Researcher: The target is Quercetin 2,3-dioxygenase C-terminal cupin domain-containing protein.

Target sequence: MVPDREGIAPRYEQKTFPDADKRGRLRLVGSSDGRDGSVVIHQDVELFAAILNAGEQVTLPLSTGRKAWLQVVRGTVAMNGQELDVGDGAAIEGEPTLTATAKVDGTEILVFDLP

Starting minibinder sequence: SKEERLLKKLGELFKKLADVLEGKGELEAEDFEDFWEEFEEESEDEGGNPFKIKVFKAEELSEEAKEVNKNAKKLADAIRKKLEKNQ

Modelled complex:
């Protein structure tokens, strides 16, 4: 049996470094009340940002009736089964959870949680 | 088209948010109201269930998507600067 010449993603573990645990998560950057140092948005919306390395995944639960917009600023992400490249955006509704998995290091996304 | 209007409003929103984080402007309720109306229209379907996922590929909506991405990058950079200063 010859070792793996095909299709193997070499060496990635789905891991982040401890110092980067804030990078592998959605961070609240805008909200209606300015909590956690976020920008005050005078609407019922929340804005999140994430910087992800390849294989890192973030989730955002979506309450019934709410919508979300994901914008890819850098890199490539898979969102709920849809592959998005830099500059792409996606609207999502009717899903219980937005799940985004980065496909390359340094992927950066913005996510709006909207009523 | 509805998609072009939505993307134009989104780009404007991103730009204003970036400016606010840089101390160069203020957010107004009208900025969100206009985007909101376009977003609700895009997510509504007269004859069926709401869509689950709609993808807007930059290559298909090049001018509007380029502006959105430019302003999203500005916003992301402003966020990084603010987080670094607050750490």
């Amino acid at each position: 049996m010859v070792p793996d010449r095909e299709g193997i993603a070499p060496r990635y573990e789905q891991k982040t470094f401890p110092d980067a645990d804030k990078r592998g998560r959605l961070r609240l950057v805008g909200s209606s009340d300015g909590r956690d140092g976020s920008v005050v948005i005078h609407q019922d919306v929340e804005l999140f940002a994430a910087i992800l390395n390849a294989g890192e995944q973030v989730t955002l639960p979506l309450s019934t009736g709410r919508k979300a917009w994901l914008q890819v600023v850098r890199g490539t992400v898979a969102m709920n089964g849809q592959e998005l490249d830099v500059g792409d955006g996606a609207a999502i509704e009717g899903e219980p959870t937005l799940t985004a998995t980065a496909k390359v290091d340094g992927t950066e996304i913005l996510v709006f949680d909207l009523p | 088209s509805k998609e072009e209007r939505l993307l134009k409003k989104l780009g404007e929103l991103f730009k204003k948010l970036a400016d606010v984080l840089e101390g160069k402007g203020e957010l107004e309720a009208e900025d969100f109201e206009d985007f909101w109306e376009e977003f609700e229209e895009e997510s509504e379907d007269e004859g069926g269930n709401p869509f689950k996922i709609k993808v807007f590929k930059a290559e298909e909506l090049s001018e509007e998507a380029k502006e959105v991405n430019k302003n999203a990058k500005k916003l992301a950079d402003a966020i990084r600067k603010k987080l670094e200063k607050n750490q």

Modeller: Every structure and binding outcome here is computed, not measured.

Researcher: For the first step, evaluate the effect on affinity of changing the binder's phenylalanine 32 to tyrosine and phenylalanine 51 to methionine.

Modeller: No discernible effect is predicted. On helix 2, Phe32 lies against the target's Ile41, Gln43 and Val45. Tyrosine keeps an aromatic ring there, hydrogen bonds to Gln43 and trades Ile41 for target Pro115. At loop position 51, either side chain only grazes target Glu93. The starting design stays.

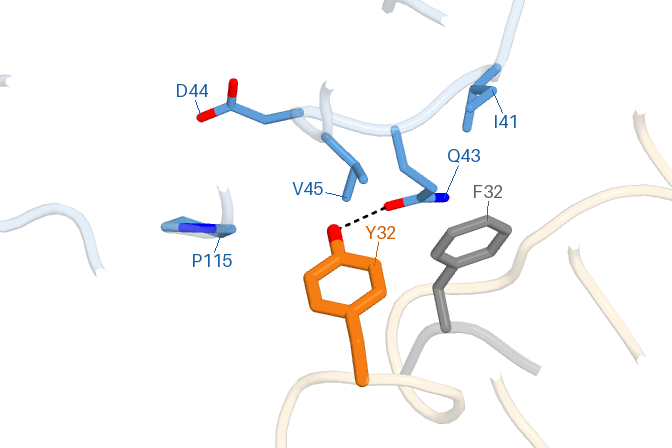
Phenylalanine 32 to tyrosine, with the old side chain gray, the new one orange, and target residues including Ile41, Gln43, Val45 and Pro115 blue. Only one of the repeated predictions is pictured each time, with dashes for its possible hydrogen bonds; some don't hold up in repeat predictions, and the text doesn't count them.

Researcher: What is your verdict on serine 43 to isoleucine with alanine 58 to arginine: a help, a hindrance, or neither?

Modeller: A help to predicted binding. On helix 2, serine hardly reaches the target's Lys67 and Glu93, whereas the larger isoleucine rests against Glu93. Loop residue Arg58 keeps alanine's contact with target Gly87 and its backbone hydrogen bond to target Asp88. The added packing may explain the gain, but neither substitution is tested alone. Both are carried forward.

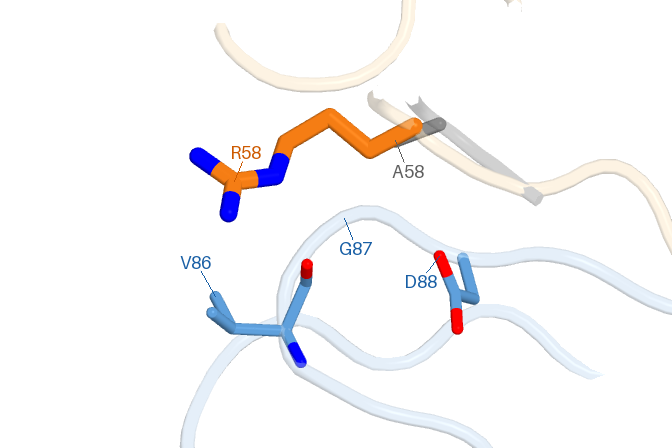
Alanine 58 to arginine, beside target Val86, Gly87 and Asp88.

Researcher: Assess whether alanine 29 to threonine with isoleucine 53 to serine damages binding.

Modeller: It does; predicted binding suffers badly. Thr29, on helix 2, gains a hydrogen bond to target Gln43. On the binder's strand, however, Ile53 fits against the target's Gln82 and Ile92, which serine scarcely reaches. Helix 1 also loses packing. Removing hydrophobic bulk from the strand may cost more than the new bond returns, and the pair is dropped.

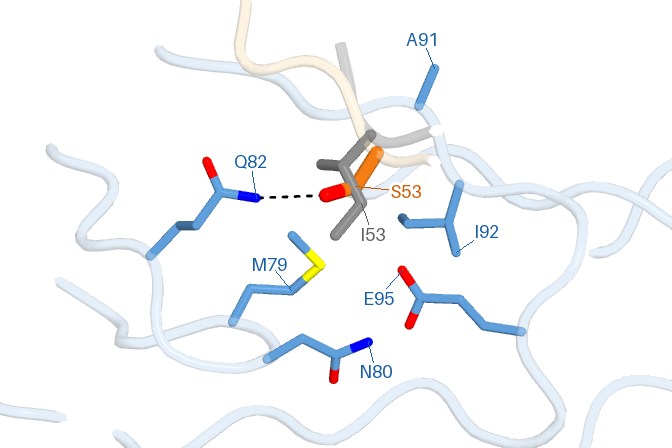
Isoleucine 53 to serine, among target Met79, Gln82, Ala91 and Ile92.

Researcher: Is binding impaired by phenylalanine 35 to leucine with lysine 57 to methionine?

Modeller: Yes, it is predicted to be impaired. Phe35, on helix 2, reaches target Leu114, while leucine makes no lasting contact. In the loop after the strand, Met57 still touches target Asp88 but lacks lysine's salt bridge to it and its hydrogen bond to the backbone of target Glu83. Either substitution could be responsible, and neither is kept.

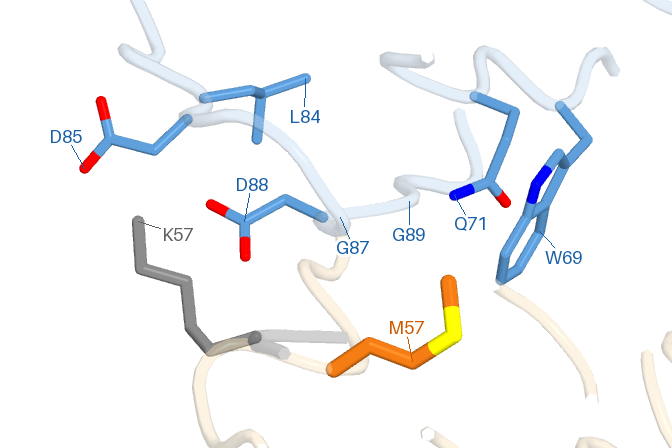
Lysine 57 to methionine, near target Leu84, Asp85 and Asp88.

Researcher: How do phenylalanine 14 to tyrosine and lysine 52 to histidine affect affinity?

Modeller: Computed affinity hardly moves. On helix 1, Tyr14 adds hydrogen bonds to the target's Trp69 and Gln71 but gives up packing against Phe112. Loop residue His52 keeps the backbone bond to target Glu93 and adds a hydrogen bond to Glu95. New polar bonds must repay the cost of displacing water, which may be why nothing is gained. The best design so far stands.

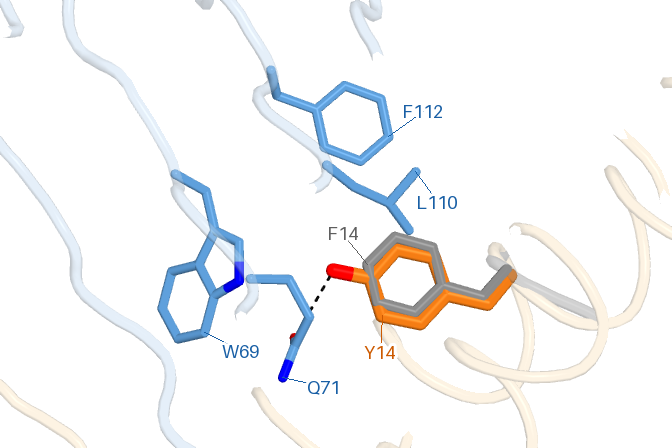
Phenylalanine 14 to tyrosine, with target Trp69, Gln71, Leu110 and Phe112.

Researcher: Would lysine 73 to arginine with glutamine 87 to leucine help, hinder, or do neither?

Modeller: Neither, really, in the prediction. On helix 3, Arg73 stays against target Val73 but loses lysine's contact with target Arg74. At the binder's tip, Leu87 finds target Pro18, where glutamine has no stable partner. These look like minor exchanges, and they are not retained.

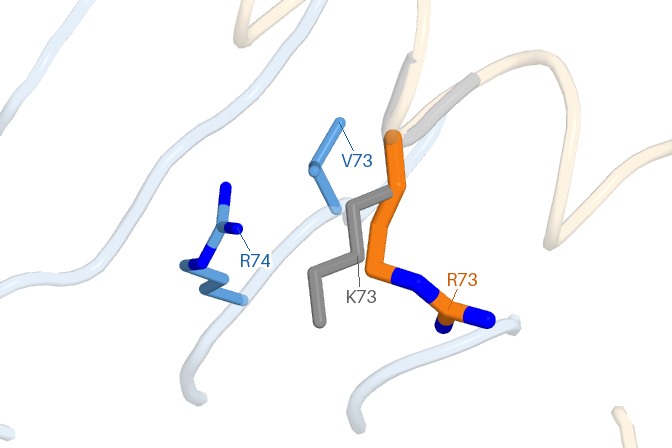
Lysine 73 to arginine, beside target Val73 and Arg74.

Researcher: Does leucine 17 to tyrosine with lysine 57 to glutamine damage binding?

Modeller: It does; modelled binding suffers. Leu17 only skims the target from helix 1, while tyrosine presses against its Ile41, Val45 and Phe112. The binder shifts, and its Leu6, Leu7 and Leu13 lose their packing. Gln57 keeps the bond to target Glu83 but cannot form a salt bridge with Asp88. Crowding, the missing charge or both may be at fault, so the pair is set aside.

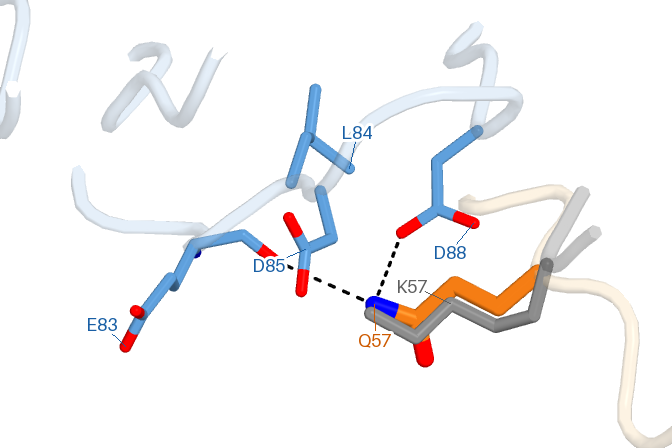
Lysine 57 to glutamine, with target Glu83, Asp85 and Asp88.

Researcher: Is binding impaired by leucine 6 to methionine with lysine 57 to arginine?

Modeller: No, it is predicted to be preserved. Met6, on helix 1, covers target Trp69 as leucine does. Arg57 retains both the bond to target Glu83 and the salt bridge with target Asp88. Beside the methionine and glutamine variants, this suggests that positive charge matters at binder position 57. The best design so far is unchanged.

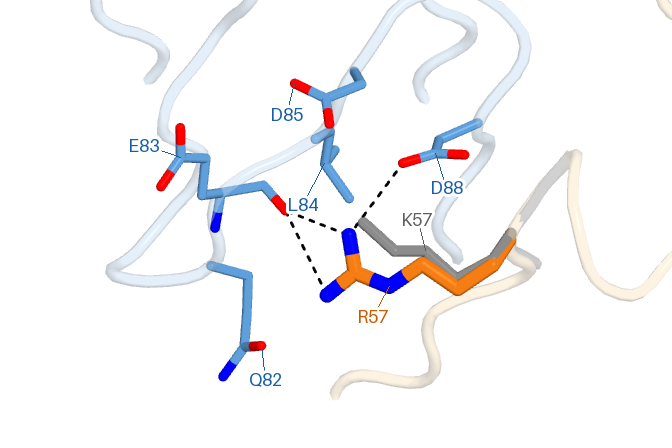
Lysine 57 to arginine, with target Glu83, Asp85 and Asp88.

Researcher: Evaluate phenylalanine 56 to methionine together with leucine 75 to aspartate.

Modeller: Predicted affinity falls sharply, and both are discarded. Phe56, on the strand, normally lies against the target's Trp69 and Gly89, and Leu75, on helix 3, against its Leu110. The variant cannot be placed reliably on the target, so there are no new contacts to interpret. A charge facing leucine is plausibly costly, as is losing the ring.

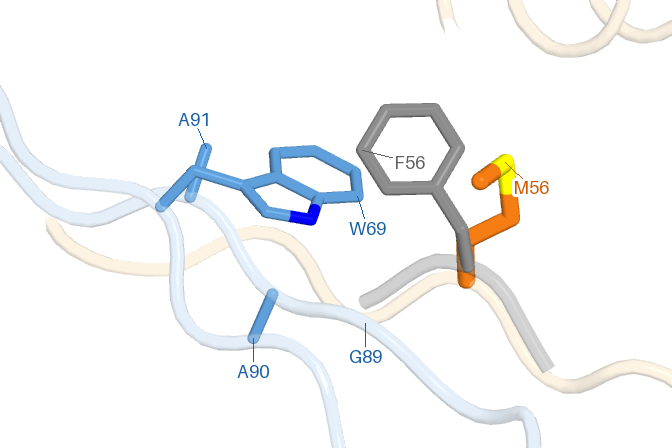
Phenylalanine 56 to methionine, with target Trp69, Gly89 and Ala91.

Researcher: Your verdict on phenylalanine 56 to glycine with leucine 83 to proline?

Modeller: A hindrance to predicted binding. Gly56 loses the packing against target Trp69 and the backbone pairing with Gly89, bonding instead to target Asp88 as the binder moves. Pro83, on helix 3, loses leucine's contact with target Arg27. Glycine tends to loosen strands and proline to break helices, so both may contribute. Neither goes forward.

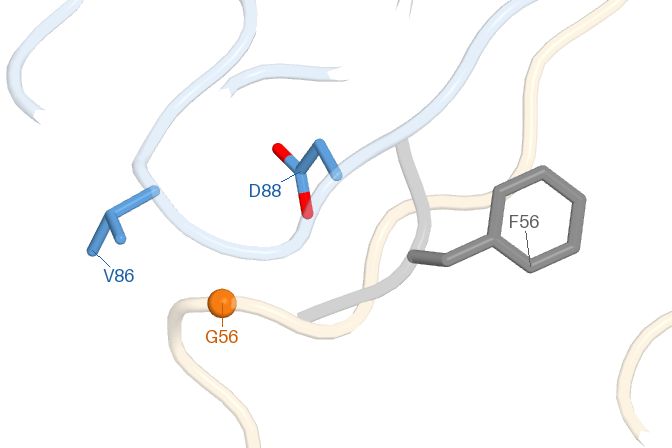
Phenylalanine 56 to glycine near target Val86 and Asp88, with the old binder laid onto the new pose.

Researcher: Assess whether phenylalanine 56 to isoleucine with leucine 83 to glutamate damages binding.

Modeller: It does; binding is expected to weaken. Yet Ile56 keeps the contact with target Trp69 and the pairing with Gly89, while Glu83 touches target Lys22 and forms a salt bridge with Arg27. The binder's Leu7 does leave Trp69, but the contacts offer no clear explanation. The design keeps Phe56 and Leu83.

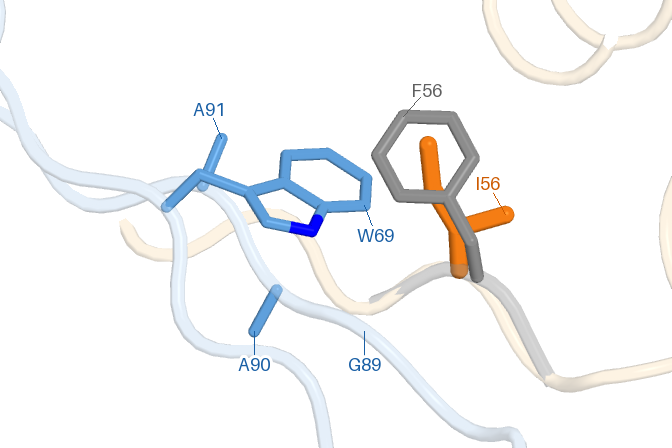
Phenylalanine 56 to isoleucine, with target Trp69, Gly89 and Ala91.

Researcher: Do leucine 7 to methionine and lysine 82 to arginine impair binding?

Modeller: No, computed binding holds. Met7 takes over leucine's contact with target Trp69 from helix 1. On helix 3, Arg82 hydrogen bonds to the backbone of target Gly37, which lysine only brushes. With no evident net gain, this step is not adopted.

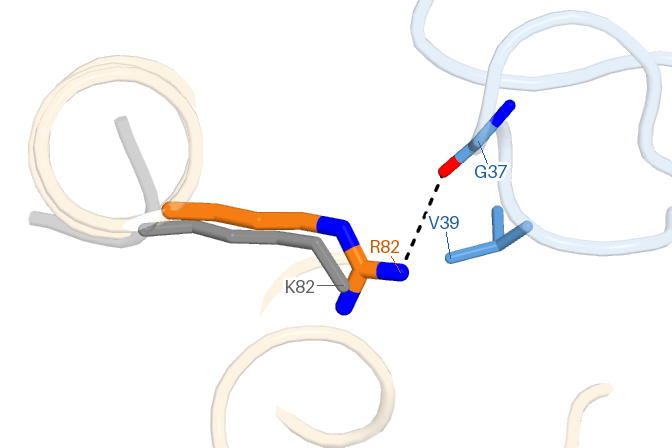
Lysine 82 to arginine, near target Gly37 and Val39.

Researcher: What happens to affinity with glutamate 42 to phenylalanine and lysine 52 to arginine?

Modeller: Predicted affinity increases. Arg52 keeps the backbone pairing with target Glu93, while its side chain moves onto target Glu95 and forms a salt bridge, which neither lysine nor histidine makes. On helix 2, Glu42 has no regular partner and Phe42 only grazes target Ala91. The charge pair is the more visible explanation, though the effects are not separated. Both join the best design so far.

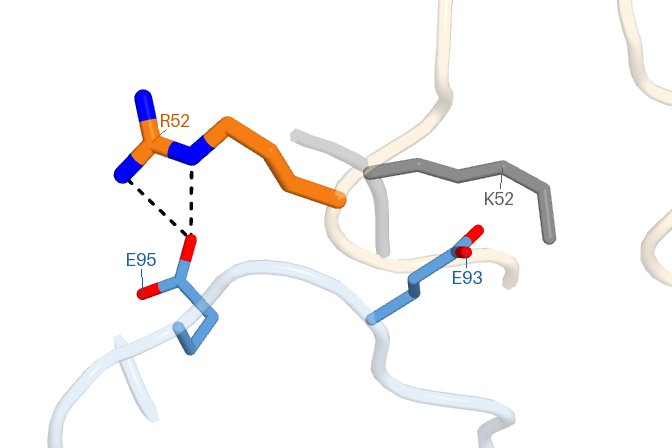
Lysine 52 to arginine, beside target Glu93 and Glu95.

Researcher: Is phenylalanine 32 to glutamate with isoleucine 53 to asparagine a help, a hindrance, or neither?

Modeller: A hindrance, as modelled. Glu32 stays on target Ile41 and bonds to the backbone of His42, but loses the ring's contacts with target Gln43, Val45 and Leu114. Asn53 hydrogen bonds to the target's Gln82 and Glu95 and still touches Ile92, but leaves Met79. Polar bonds seem a poor replacement for hydrophobic packing here, and the pair is rejected.

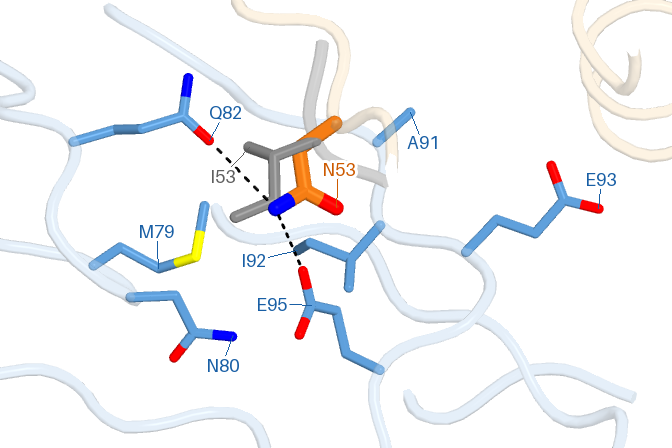
Isoleucine 53 to asparagine, among target Met79, Gln82, Ile92 and Glu95.

Researcher: Does phenylalanine 35 to leucine with lysine 82 to tyrosine harm binding?

Modeller: It does; predicted binding suffers. Tyr82 reaches target Val39, where lysine has no persistent contact, but Leu35 again loses target Leu114. This leucine has now fared worse with different companions, which suggests that phenylalanine's reach matters. Neither substitution stays.

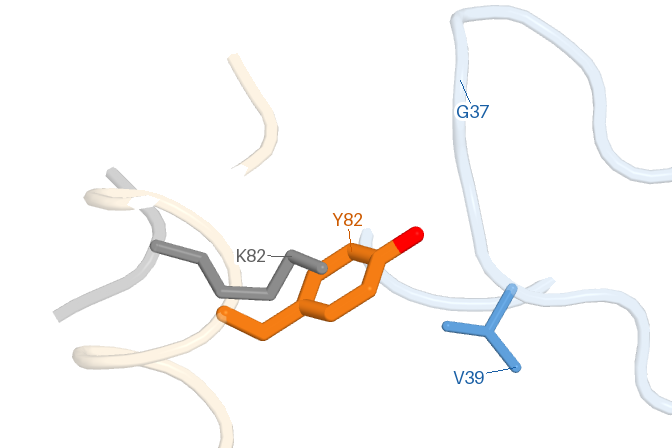
Lysine 82 to tyrosine, near target Gly37 and Val39.

Researcher: Is binding impaired by phenylalanine 39 to isoleucine with asparagine 69 to glutamine?

Modeller: Yes, according to the prediction. From helix 2, Phe39 spans the target's Lys67, Trp69, Ala91 and Leu114, while isoleucine holds only Trp69 and Ala91. On helix 3, the binder's Asn69 bonds to target Gln71 and touches Gly87; the longer glutamine bonds to the backbone of target Val73 instead. Helix 1 loses packing too. Either substitution may disturb the fit, and both are left out.

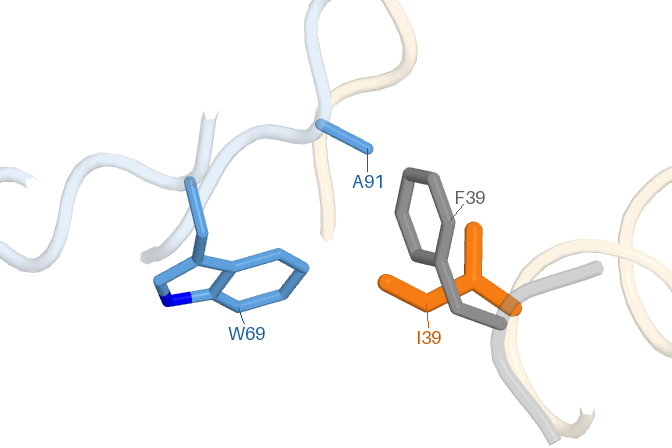
Phenylalanine 39 to isoleucine near target Trp69 and Ala91, with the old binder laid onto the new pose.

Researcher: Evaluate tryptophan 36 to glutamate combined with phenylalanine 39 to isoleucine.

Modeller: Computed affinity decreases. Trp36, on helix 2, covers the target's Leu114 and Pro115. Glutamate leaves Leu114 and sits against target Gln43, Val45 and Pro115, a largely nonpolar patch that probably suits a charge poorly. Ile39 again loses target Lys67 and may share the blame. The best design so far remains.

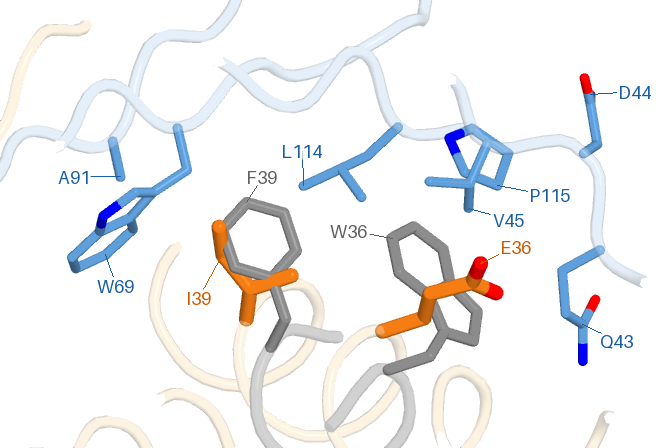
Phenylalanine 39 to isoleucine and tryptophan 36 to glutamate, with target Gln43, Val45, Trp69, Ala91, Leu114 and Pro115.

Researcher: And your verdict on leucine 75 to isoleucine with asparagine 86 to leucine?

Modeller: A hindrance to predicted binding, so neither is kept. Both lie on helix 3. Ile75 still meets target Leu110, and position 86 has no lasting contact either way. The binder's Asn69 loses its bond to target Gln71, but the contacts explain little. Isoleucine branches close to the backbone and may suit the helix less well.

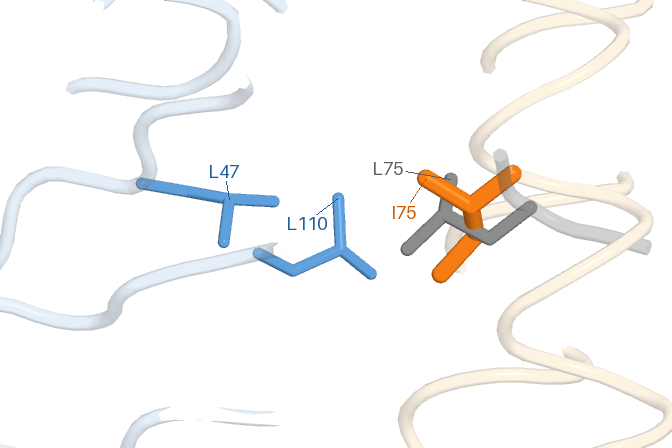
Leucine 75 to isoleucine, beside target Leu47 and Leu110.

Researcher: Which design comes out best overall?

Modeller: The one carrying glutamate 42 to phenylalanine, serine 43 to isoleucine, lysine 52 to arginine and alanine 58 to arginine. It is predicted to bind far better than the start, with a confidently modelled interface.

Final sequence: SKEERLLKKLGELFKKLADVLEGKGELEAEDFEDFWEEFEEFIEDEGGNPFRIKVFKREELSEEAKEVNKNAKKLADAIRKKLEKNQ

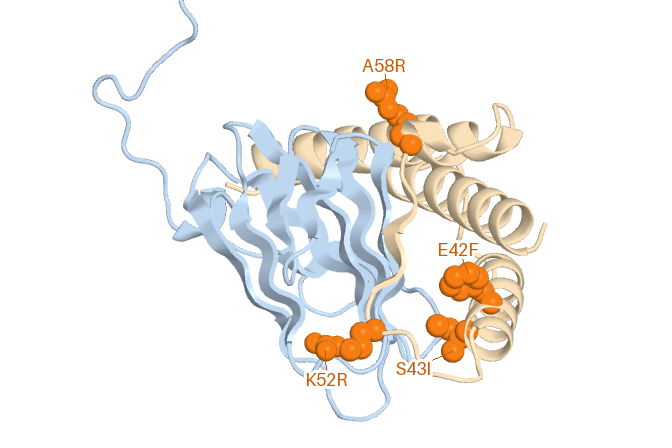
The whole final complex, with the target pale blue, the binder pale orange and side chains that differ from the start as orange spheres.

Researcher: What does this target want from a binder?

Modeller: The predictions favor a broad hydrophobic face over the target's Trp69, Leu110, Phe112 and Leu114 and the neighbouring loops. The binder supplies it through Leu6, Leu7, Leu10, Leu13 and Phe14 on helix 1, aromatic rings at 32, 35, 36 and 39 on helix 2, and Leu75 on helix 3. Methionine appears tolerated at 6 and 7, and tyrosine at 14 and 32.

They also favor backbone pairing of binder positions 52, 54 and 56 with the target's Glu93, Ala91 and Gly89, supported by isoleucine at 53 and phenylalanine at 56. Positive side chains flank that strand, with Arg52 facing target Glu95 and lysine or arginine at 57 facing target Asp88. The binder's Ile43 adds packing nearby.

Since the substitutions come in pairs, lessons about single positions remain inferences. Still, the predictions argue against shrinking the aromatic residues, putting polar or charged groups in hydrophobic sites, neutralizing position 57, or placing glycine in the strand and proline in a helix. They give no support to trading established packing for extra hydrogen bonds.